# A nanobody against a LAGLIDADG homing endonuclease domain

The starting design was a nanobody (VHH) of 125 residues, modelled against a LAGLIDADG homing endonuclease domain-containing protein from an unclassified Candidatus Omnitrophota organism. Nothing was measured here: all structures and effects on binding were computed predictions.

Target sequence: MTEMSPENVSGYVTGEGCFYAESGYDSKYKLKHRIRLAFCIEVRVDDRILLDMVKKQLGCGNVYSLDFGRYKGYEAKNWRPHVKLRISNFEDLFNKVIPFFKQHNLFGVKKQAFDIFYEIAEAIKNKKHLEEKGLEEIKALVKQLHELNKKGL

Starting nanobody: DVQLVESGGGLVQPGGSLRLSCAASGRTSSIDESGWFRQAPGKEREFVVAISRSGRTLDAVSLEGRFTISRDNAKNTVYLQINSLRPEDTAVYYCASARYGPLIDLTSPDDADYWGQGTLVTVSS

Structure prediction before any mutation:
């Protein structure tokens, strides 16, 4: 059975992976903001096996199907079904995803995105998001990550 | 804040169909994603299907397309259509929603900001 090596995963993620962060208002938090992180790969359903291989190497995450066929008007378009690998559990991101890509290099814009993502995760791990100064620094990193992800379009 | 109320659960026979409803009230304009999870006895709560503000849907691959989500924005209500019901679909079904965010999909319980009370679906033999 064909497998991806760790370096195959890093190369694939350099091209197709996404490191996301969100800073949003939430009245339930003392500072009225929450920070969320996620790692994703979205591809056409034809390439689902590649996501299964990445999931196997990372040891976490789930694969989901994207489907517009139930929404009227989309089934007549040239849009093809997609699948998405998604990891949003902080413990999995911090203990599995981040260490993997620290050991198995990413390149280019994706490396820059990962470095910002990692910095945010470290700040959250050290509870810096619970202090005004720390939260403002994280929000700046989130904005920086958003701008970087736009360049990767 | 947001309140979610499910309805439509009940006892059904294998091969049947059921439609669940989830009515949202309160600050519903902040909801970016809505979806359904389920929890069978002794199991963890698992993702079933979700729909974004733009109408894009995500569903669990393991459920093989038997679960369809739709939305009526005028009523602030999402629906779950369950077809070809099997005994293993017996579970409490929960409506969930997630607040406004640019790139986060509602696919894990950790992603949800609001939960309904749940509605029981029992598929008898």
């Amino acid at each position: 059975m064909t497998e991806m090596s760790p370096e195959n995963v890093s190369g694939y993620v350099t091209g197709e992976g996404c490191f996301y962060a969100e800073s949003g208002y939430d009245s339930k938090y003392k500072l009225k903001h929450r920070i969320r992180l996620a790692f994703c790969i979205e591809v056409r359903v034809d390439d689902r096996i590649l996501l299964d291989m990445v999931k196997k190497q990372l040891g976490c995450g789930n694969v989901y199907s994207l489907d517009f066929g139930r929404y009227k008007g989309y089934e007549a378009k040239n849009w093809r079904p997609h699948v998405k690998l998604r990891i949003s559990n902080f413990e999995d991101l911090f203990n599995k995803v981040i260490p993997f890509f620290k050991q198995h290099n990413l390149f280019g814009v994706k490396k820059q995105a990962f470095d910002i993502f990692y910095e945010i995760a470290e700040a959250i791990k050290n509870k810096k998001h619970l202090e005004e100064k720390g939260l403002e620094e994280i929000k700046a990193l989130v904005k920086q990550l958003h701008e970087l992800n736009k360049k990767g379009l | 804040d947001v309140q979610l109320v499910e309805s439509g659960g009940g006892l059904v026979q294998p091969g049947g169909s059921l439609r669940l409803s989830c009515a949202a009230s309160g600050r519903t304009s902040s909801i970016d994603e809505s979806g359904w999870f389920r929890q069978a006895p002794g199991k963890e709560r698992e993702f079933v299907v979700a729909i974004s503000r733009s109408g894009r849907t995500l569903d669990a691959v393991s459920l093989e397309g038997r679960f369809t989500i739709s939305r009526d924005n005028a009523k602030n209500t999402v629906y779950l259509q369950i077809n070809s019901l099997r005994p293993e679909d017996t579970a409490v079904y929960y409506c969930a929603s997630a607040r406004y965010g640019p790139l986060i999909d509602l696919t894990s319980p950790d992603d949800a900001d609001y939960w309904g009370q749940g509605t029981l679906v029992t598929v008898s033999s």

Residues are numbered sequentially along each chain, without an antibody numbering scheme. The binder lay mainly against the target's β-strands. In CDR2, its Thr57 and Asp59 paired backbone to backbone with target Asp67 and Ser65, while its framework residues Phe47 and Val61 rested against target Tyr64. In CDR3, its Asp105, Asp111 and Asp113 formed salt bridges with a basic patch comprising target Lys84, Arg86, Arg34 and Arg36.

Each step made substitutions in the working design, meaning the best binder so far, and was compared with it.

## The CDR3 loop and the paired strand

In step 1, with p.Asp59Leu in CDR2 and p.Gly101Lys and p.Asp111Lys in CDR3, the binder was expected to bind less tightly. Asp111 had formed a salt bridge with target Arg86 and hydrogen bonds with target Arg36 and Ser88, while Gly101 had only grazed target Glu22. The variant could not be placed reliably, so its contacts were unknown. Bringing lysines toward a basic surface plausibly caused repulsion, although the substitutions could not be judged separately. None was kept.

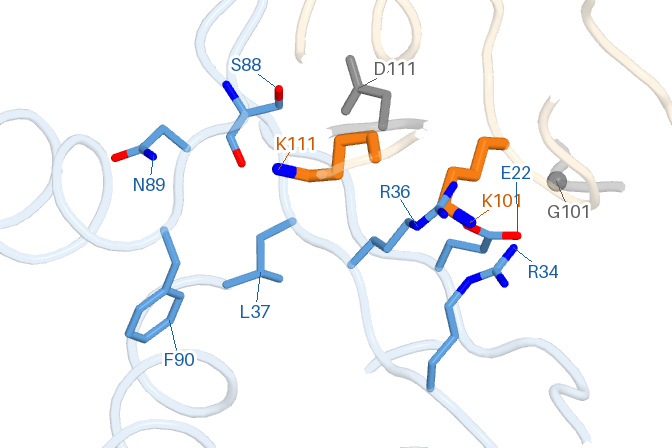
Binder substitutions p.Asp111Lys and p.Gly101Lys, laid onto the earlier pose near target Glu22, Arg36 and Ser88, with old side chains gray, new ones orange and target residues blue. Dashes in these pictures mark polar contacts in a single prediction; the text counts only contacts that most of the models share.

In step 2, p.Ala98Ile, p.Tyr100Arg and p.Leu103Ser, introduced together into CDR3, produced essentially no net change in predicted binding. Position 98 still only brushed target Arg36, and position 100 had no persistent partner before or after. The small Ser103 lay against target Glu22, whereas leucine had reached target Tyr20. Binder Arg99 and Asp113 lost contacts with target Tyr25 and Lys28, apparently at little overall cost. The working design was unchanged.

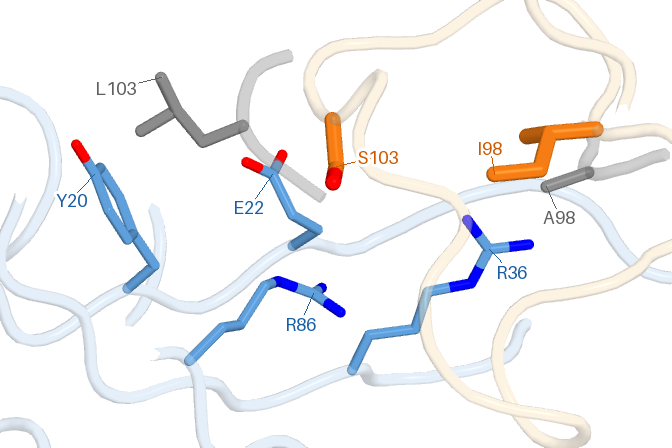
Binder substitutions p.Leu103Ser and p.Ala98Ile with target Tyr20, Glu22, Arg36 and Arg86.

In step 3, p.Asp59Thr, placed alone in CDR2, shifted predicted binding favorably. The backbone pairing with target Ser65 persisted, and binder Asp113 lost its hydrogen bond to target Lys28, so the contacts did not explain the gain. Threonine is β-branched and suits an extended strand, and the substitution also removed a negative charge near target Asp67. Either effect may have helped. Thr59 entered the working design.

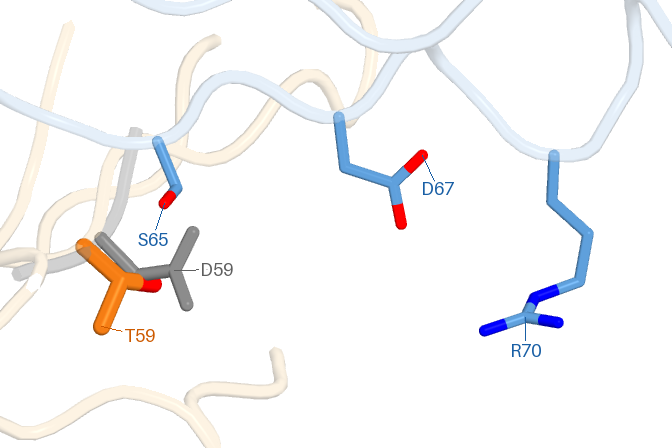
Binder substitution p.Asp59Thr with target Ser65, Asp67 and Arg70.

## Around target Tyr64 and Arg86

In step 4, as a result of p.Thr107Tyr and p.Ser108His in CDR3, predicted affinity decreased sharply. Thr107 had nestled against target Tyr64 and hydrogen-bonded to target Arg86, and Ser108 had lightly touched target Ser88. No dependable binding arrangement emerged for the variant. Aromatic rings may have been too bulky where small hydroxyl side chains had fitted, and the pair was discarded.

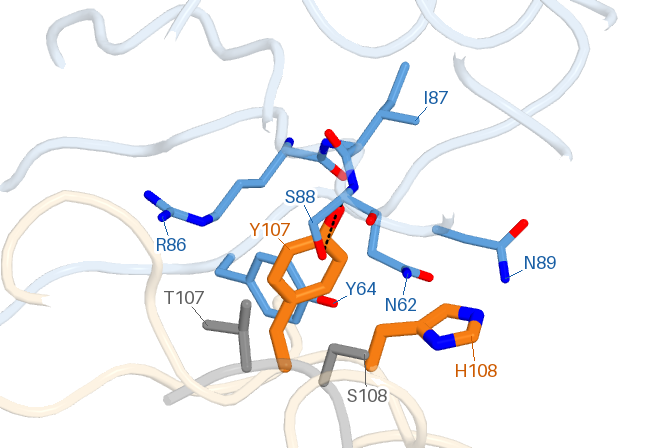
Binder substitutions p.Thr107Tyr and p.Ser108His with target Asn62, Tyr64, Arg86 and Ser88.

In step 5, the sequence containing p.Gly55Gln and p.Leu58Val in CDR2 and p.Asp111Glu in CDR3 was predicted to bind the target more loosely. Gln55 lost glycine's faint contact with target Phe68 and Gly69. Val58 retained target Leu66 and also met Tyr64. Glu111 preserved the bonds to target Arg36 and Arg86 and added a hydrogen bond to Ser88. These contacts offered little explanation for the loss, though replacing a flexible glycine might have strained CDR2. The variant was set aside.

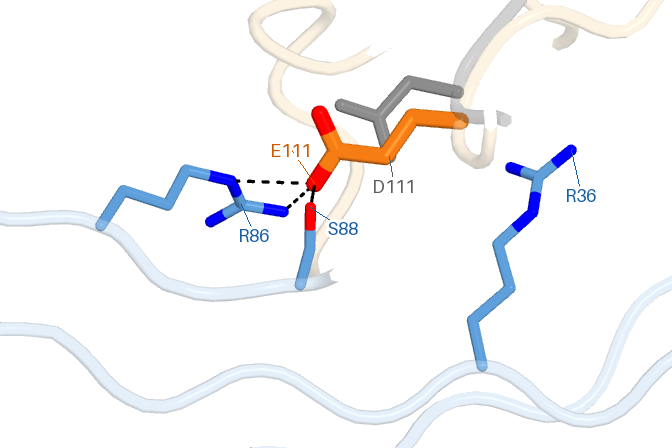
Binder substitution p.Asp111Glu with target Arg36, Arg86 and Ser88.

## CDR2 and the neighbors of target Tyr20

In step 6, there was reason to expect that p.Ser54Val and p.Thr59Arg, both in CDR2, made binding neither appreciably stronger nor weaker. Ser54 had skimmed target Tyr71, whereas Val54 made a backbone hydrogen bond to target Lys72. Arg59 maintained the pairing with target Ser65 and added a salt bridge to Asp67. An exposed salt bridge often barely repays the cost of shedding water and ordering a long side chain, which may have applied here. Ser54 and Thr59 stayed.

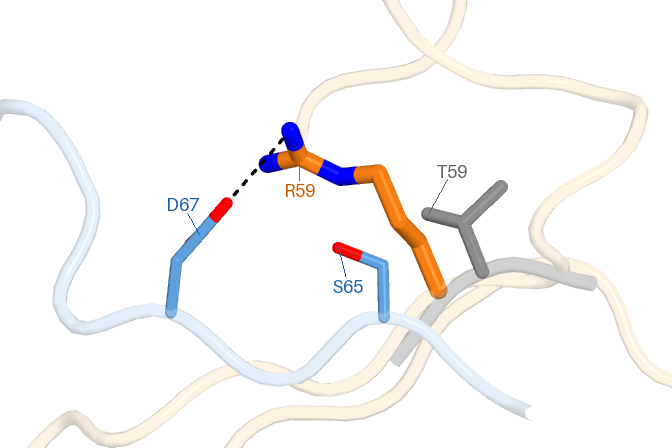
Binder substitution p.Thr59Arg with target Ser65 and Asp67.

In step 7, with p.Leu58Ala in CDR2 and p.Pro102Leu and p.Leu103Phe in CDR3, the binder was expected to bind more tightly. Position 58 exchanged its contact with target Leu66 for one with Tyr64. Leu102 touched target Glu22 less than proline had, and Phe103 lay against target Tyr20, now setting one aromatic ring beside another. Binder Thr59, Asp110 and Asp113 gained hydrogen bonds with target Ser65, Asn89 and Lys28, respectively. The interface may have settled more closely as a whole, but no single substitution could be credited. All three were carried forward.

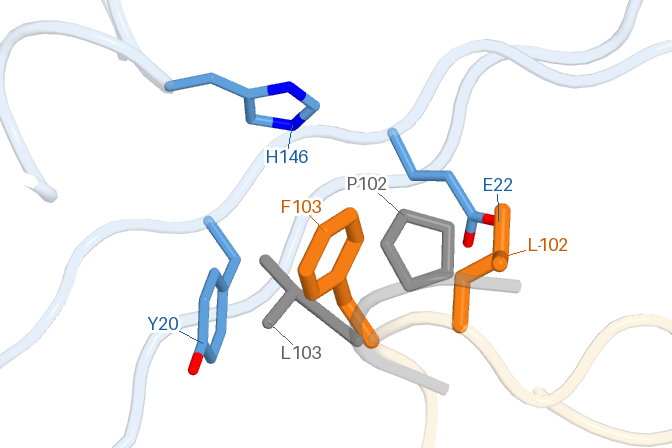
Binder substitutions p.Leu103Phe and p.Pro102Leu with target Tyr20, Glu22 and His146.

## CDR3 on the basic patch

In step 8, p.Ala58Gln and p.Thr59Pro in CDR2, introduced with p.Asp111Tyr in CDR3, produced a large loss in predicted binding. The model found no trustworthy placement for this variant. Ala58 had touched target Tyr64, Thr59 had paired with target Ser65, and Asp111 had engaged target Arg86 and Ser88. Proline lacks the amide hydrogen used in strand pairing, and tyrosine lacks the charge for a salt bridge, so both ends of the interface may have suffered. The set was dropped.

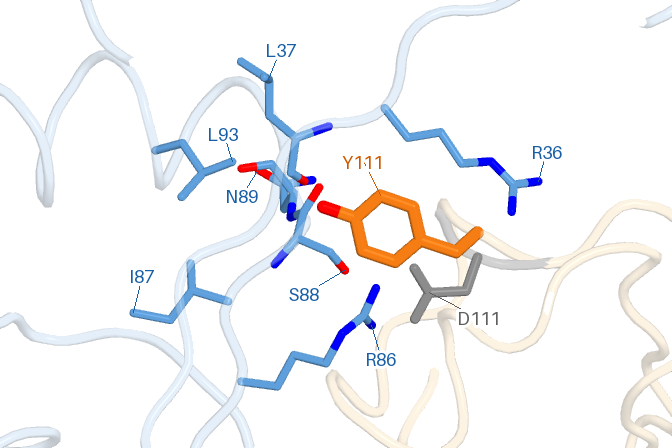
Binder substitution p.Asp111Tyr, laid onto the earlier pose near target Arg36, Arg86, Ser88 and Asn89.

In step 9, p.Leu102Lys and p.Asp111Glu, when placed in CDR3 of the working design, shifted predicted binding favorably. Lys102 had no lasting target contact, whereas leucine had grazed target Glu22. The longer Glu111 kept the salt bridge to target Arg86 and the hydrogen bond to Ser88, and now also pressed against that serine. Binder Asp1 gained a salt bridge to target Lys28, and binder Arg99 engaged target Lys28 and Arg36. Binder Asp113 lost its bond to target Lys28 but also its unfavorable proximity to target Asp26. Since Glu111 had accompanied a loss in step 5, its value was uncertain and perhaps depended on context. Both substitutions joined the working design.

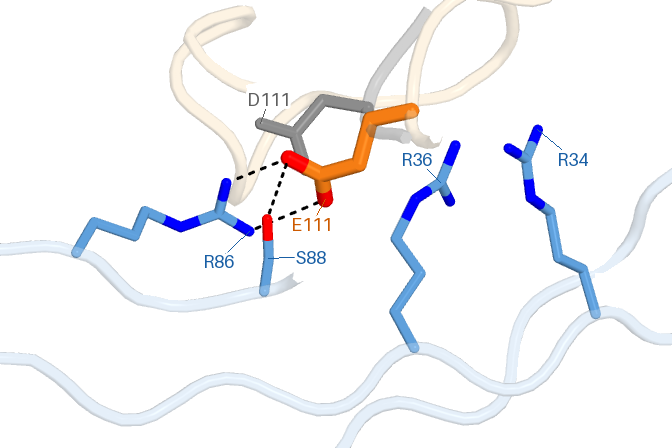
Binder substitution p.Asp111Glu with target Arg34, Arg36, Arg86 and Ser88.

In step 10, as a result of p.Gly101Ser and p.Asp105Glu in CDR3, predicted affinity decreased. Position 101 remained in marginal contact with target Arg36. Asp105 had hydrogen-bonded to and rested against target Tyr64, formed a salt bridge with Lys84, and made a backbone hydrogen bond to Arg86. Glu105 merely lay against target Lys84. The charge was unchanged, so the extra methylene probably put the carboxylate out of register. Neither substitution was retained.

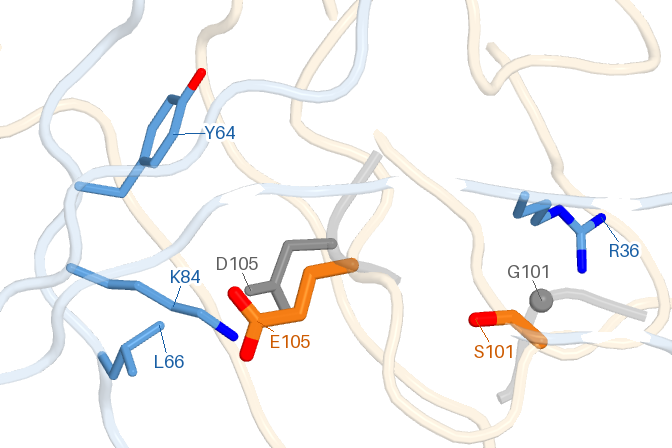
Binder substitutions p.Asp105Glu and p.Gly101Ser with target Arg36, Tyr64, Leu66 and Lys84.

In step 11, the sequence containing p.Ser30Gly in CDR1 and p.Lys102Leu and p.Asp105Glu in CDR3 was predicted to bind more loosely. Position 30 had no stable target contact in either form, and Leu102 only skimmed target Tyr20 and Glu22. Glu105 again failed to reproduce aspartate's network, just grazing target Lys84 and Arg86. Binder Phe103 and Ile104 lost contact with target Glu22 and Arg86, suggesting a displaced loop, and binder Asp1 lost its salt bridge. The working design stood.

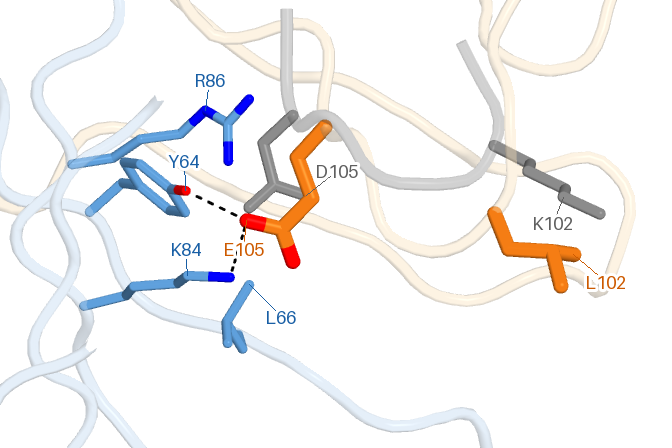
Binder substitutions p.Asp105Glu and p.Lys102Leu with target Tyr64, Leu66, Lys84 and Arg86.

In step 12, there was reason to expect that p.Gly101Lys and p.Glu111Arg in CDR3 made binding much weaker. Lys101 found no regular partner. Arg111 gave up glutamate's bonds to target Arg86 and Ser88. Although it touched target Arg36 and hydrogen-bonded to the backbone of target Leu37, it placed a positive charge close to both target arginines. As in step 1, repulsion was a likely contributor, and a new salt bridge from binder Asp105 to target Arg86 did not compensate. The pair was rejected.

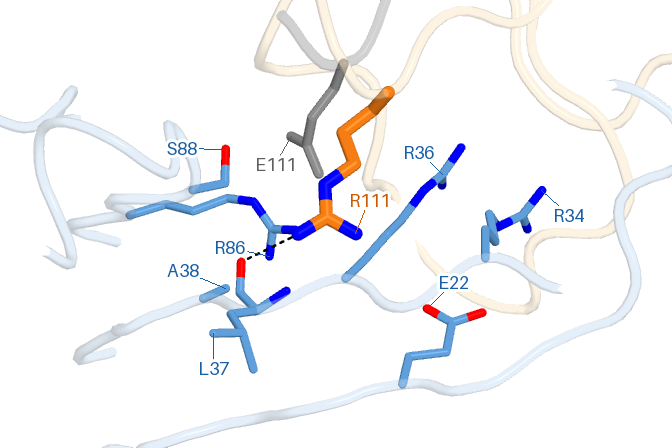
Binder substitution p.Glu111Arg with target Arg36, Leu37, Arg86 and Ser88.

## The middle of CDR3 and the CDR2 turn

In step 13, with p.Lys102Leu and p.Asp105Glu in CDR3, the binder was expected to bind far less tightly. Neither residue at position 102 held a target contact. Glu105 formed salt bridges with target Arg36 and Arg86 but abandoned Tyr64 and Lys84. Binder Arg99, Tyr100 and Ile104 also lost contacts, so the new charge pairs seemed to come at the expense of the loop's fit. The contacts did not clearly explain why the loss exceeded that in step 11, which differed only by p.Ser30Gly. Lys102 and Asp105 remained.

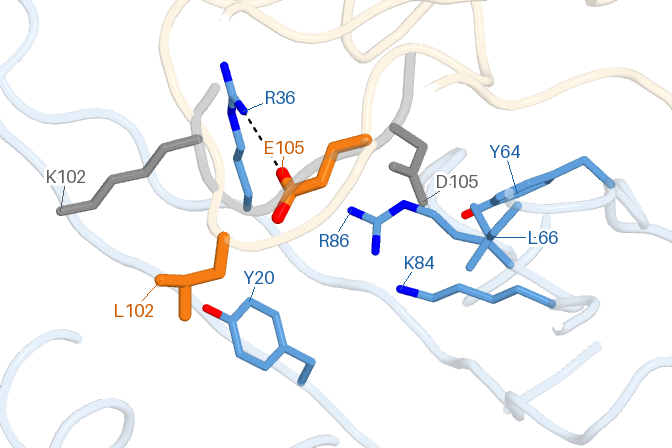
Binder substitutions p.Asp105Glu and p.Lys102Leu with target Arg36, Tyr64, Lys84 and Arg86.

In step 14, p.Ser34Thr in CDR1, introduced with p.Gly101Ser and p.Lys102Leu in CDR3, produced a large loss in predicted binding. Positions 34 and 102 lacked persistent target contacts before and after, and position 101 still only brushed target Arg36. Direct contacts therefore explained little. Binder Asp1, Phe103 and Ile104 lost the same interactions as in step 11, and binder Asp113 approached the like-charged target Asp26, suggesting an indirect effect on loop shape. Nothing was carried forward.

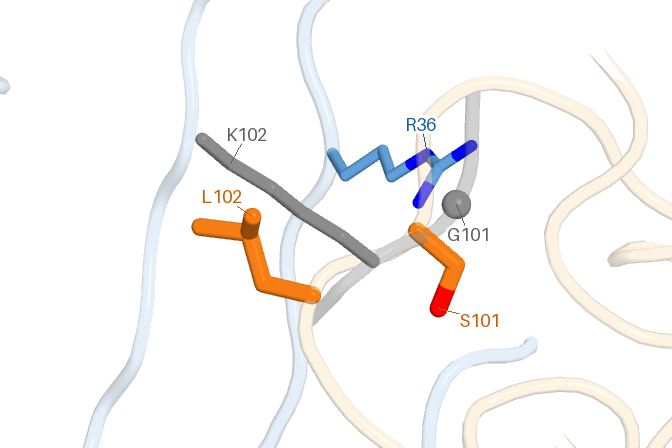
Binder substitutions p.Gly101Ser and p.Lys102Leu with target Arg36.

In step 15, p.Ser54Thr and p.Gly55Phe in CDR2, together with p.Phe103Met in CDR3, shifted predicted binding very unfavorably. Thr54 made fuller contact with target Tyr71, but Phe55 lost glycine's light touch on target Asp67 and Tyr71. Met103 held neither of phenylalanine's partners, target Tyr20 and Glu22, and binder Asp1 and Arg99 lost contact with target Lys28. Losing the ring, the glycine or both may have unseated the loops. The working design was kept.

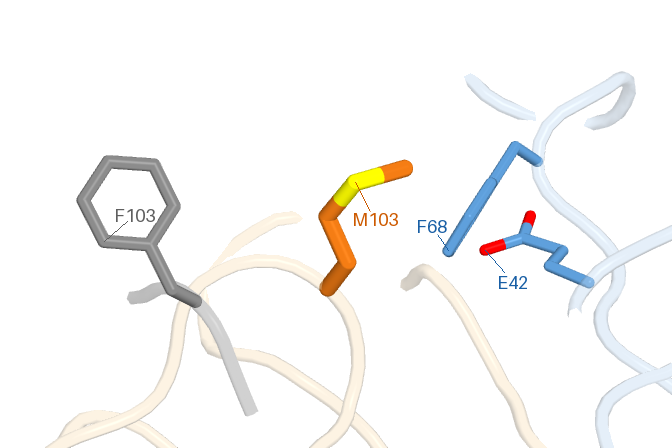
Binder substitution p.Phe103Met with target Glu42 and Phe68, the old binder laid onto the new pose.

## The whole interface

The best design overall came from step 9. It differed from the start by p.Leu58Ala, p.Asp59Thr, p.Pro102Lys, p.Leu103Phe and p.Asp111Glu, and it was predicted to bind far better, with a confidently modelled interface.

Final nanobody: DVQLVESGGGLVQPGGSLRLSCAASGRTSSIDESGWFRQAPGKEREFVVAISRSGRTATAVSLEGRFTISRDNAKNTVYLQINSLRPEDTAVYYCASARYGKFIDLTSPDEADYWGQGTLVTVSS

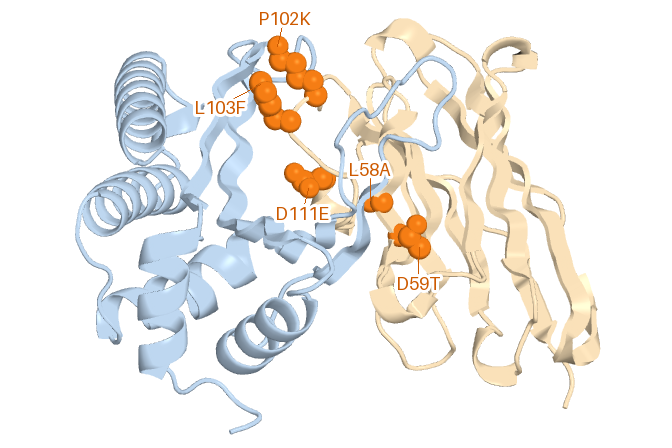
The final complex, with the target pale blue, the binder pale orange and side chains that differ from the start shown as orange spheres.

Along the target strand from Val63 to Asp67, the predictions favored backbone pairing through binder positions 57, 59 and 61, with binder Phe47, Ala58 and a compact Thr107 around target Tyr64. Threonine in place of aspartate at binder position 59 was the only gain traced to a single substitution.

On the basic patch, they favored acidic binder side chains: the short aspartate at 105 for target Tyr64 and Lys84, glutamate or aspartate at 111 for target Arg86 and Ser88, and aspartate at 113 for target Arg34. Binder Phe103 suited target Tyr20 and Glu22, although a variant with serine there had matched the earlier leucine. Binder Gly55, Gly101 and Lys102 appeared worth keeping despite scant contact, but were never tested alone.

The binder changes to avoid, all inferred from combined substitutions, were a positive or aromatic residue at 111, glutamate at 105, proline at 59 and bulky rings at 107 and 108. Overall, the predictions favored an intact strand pairing and carboxylates of the proper reach over simply adding salt bridges.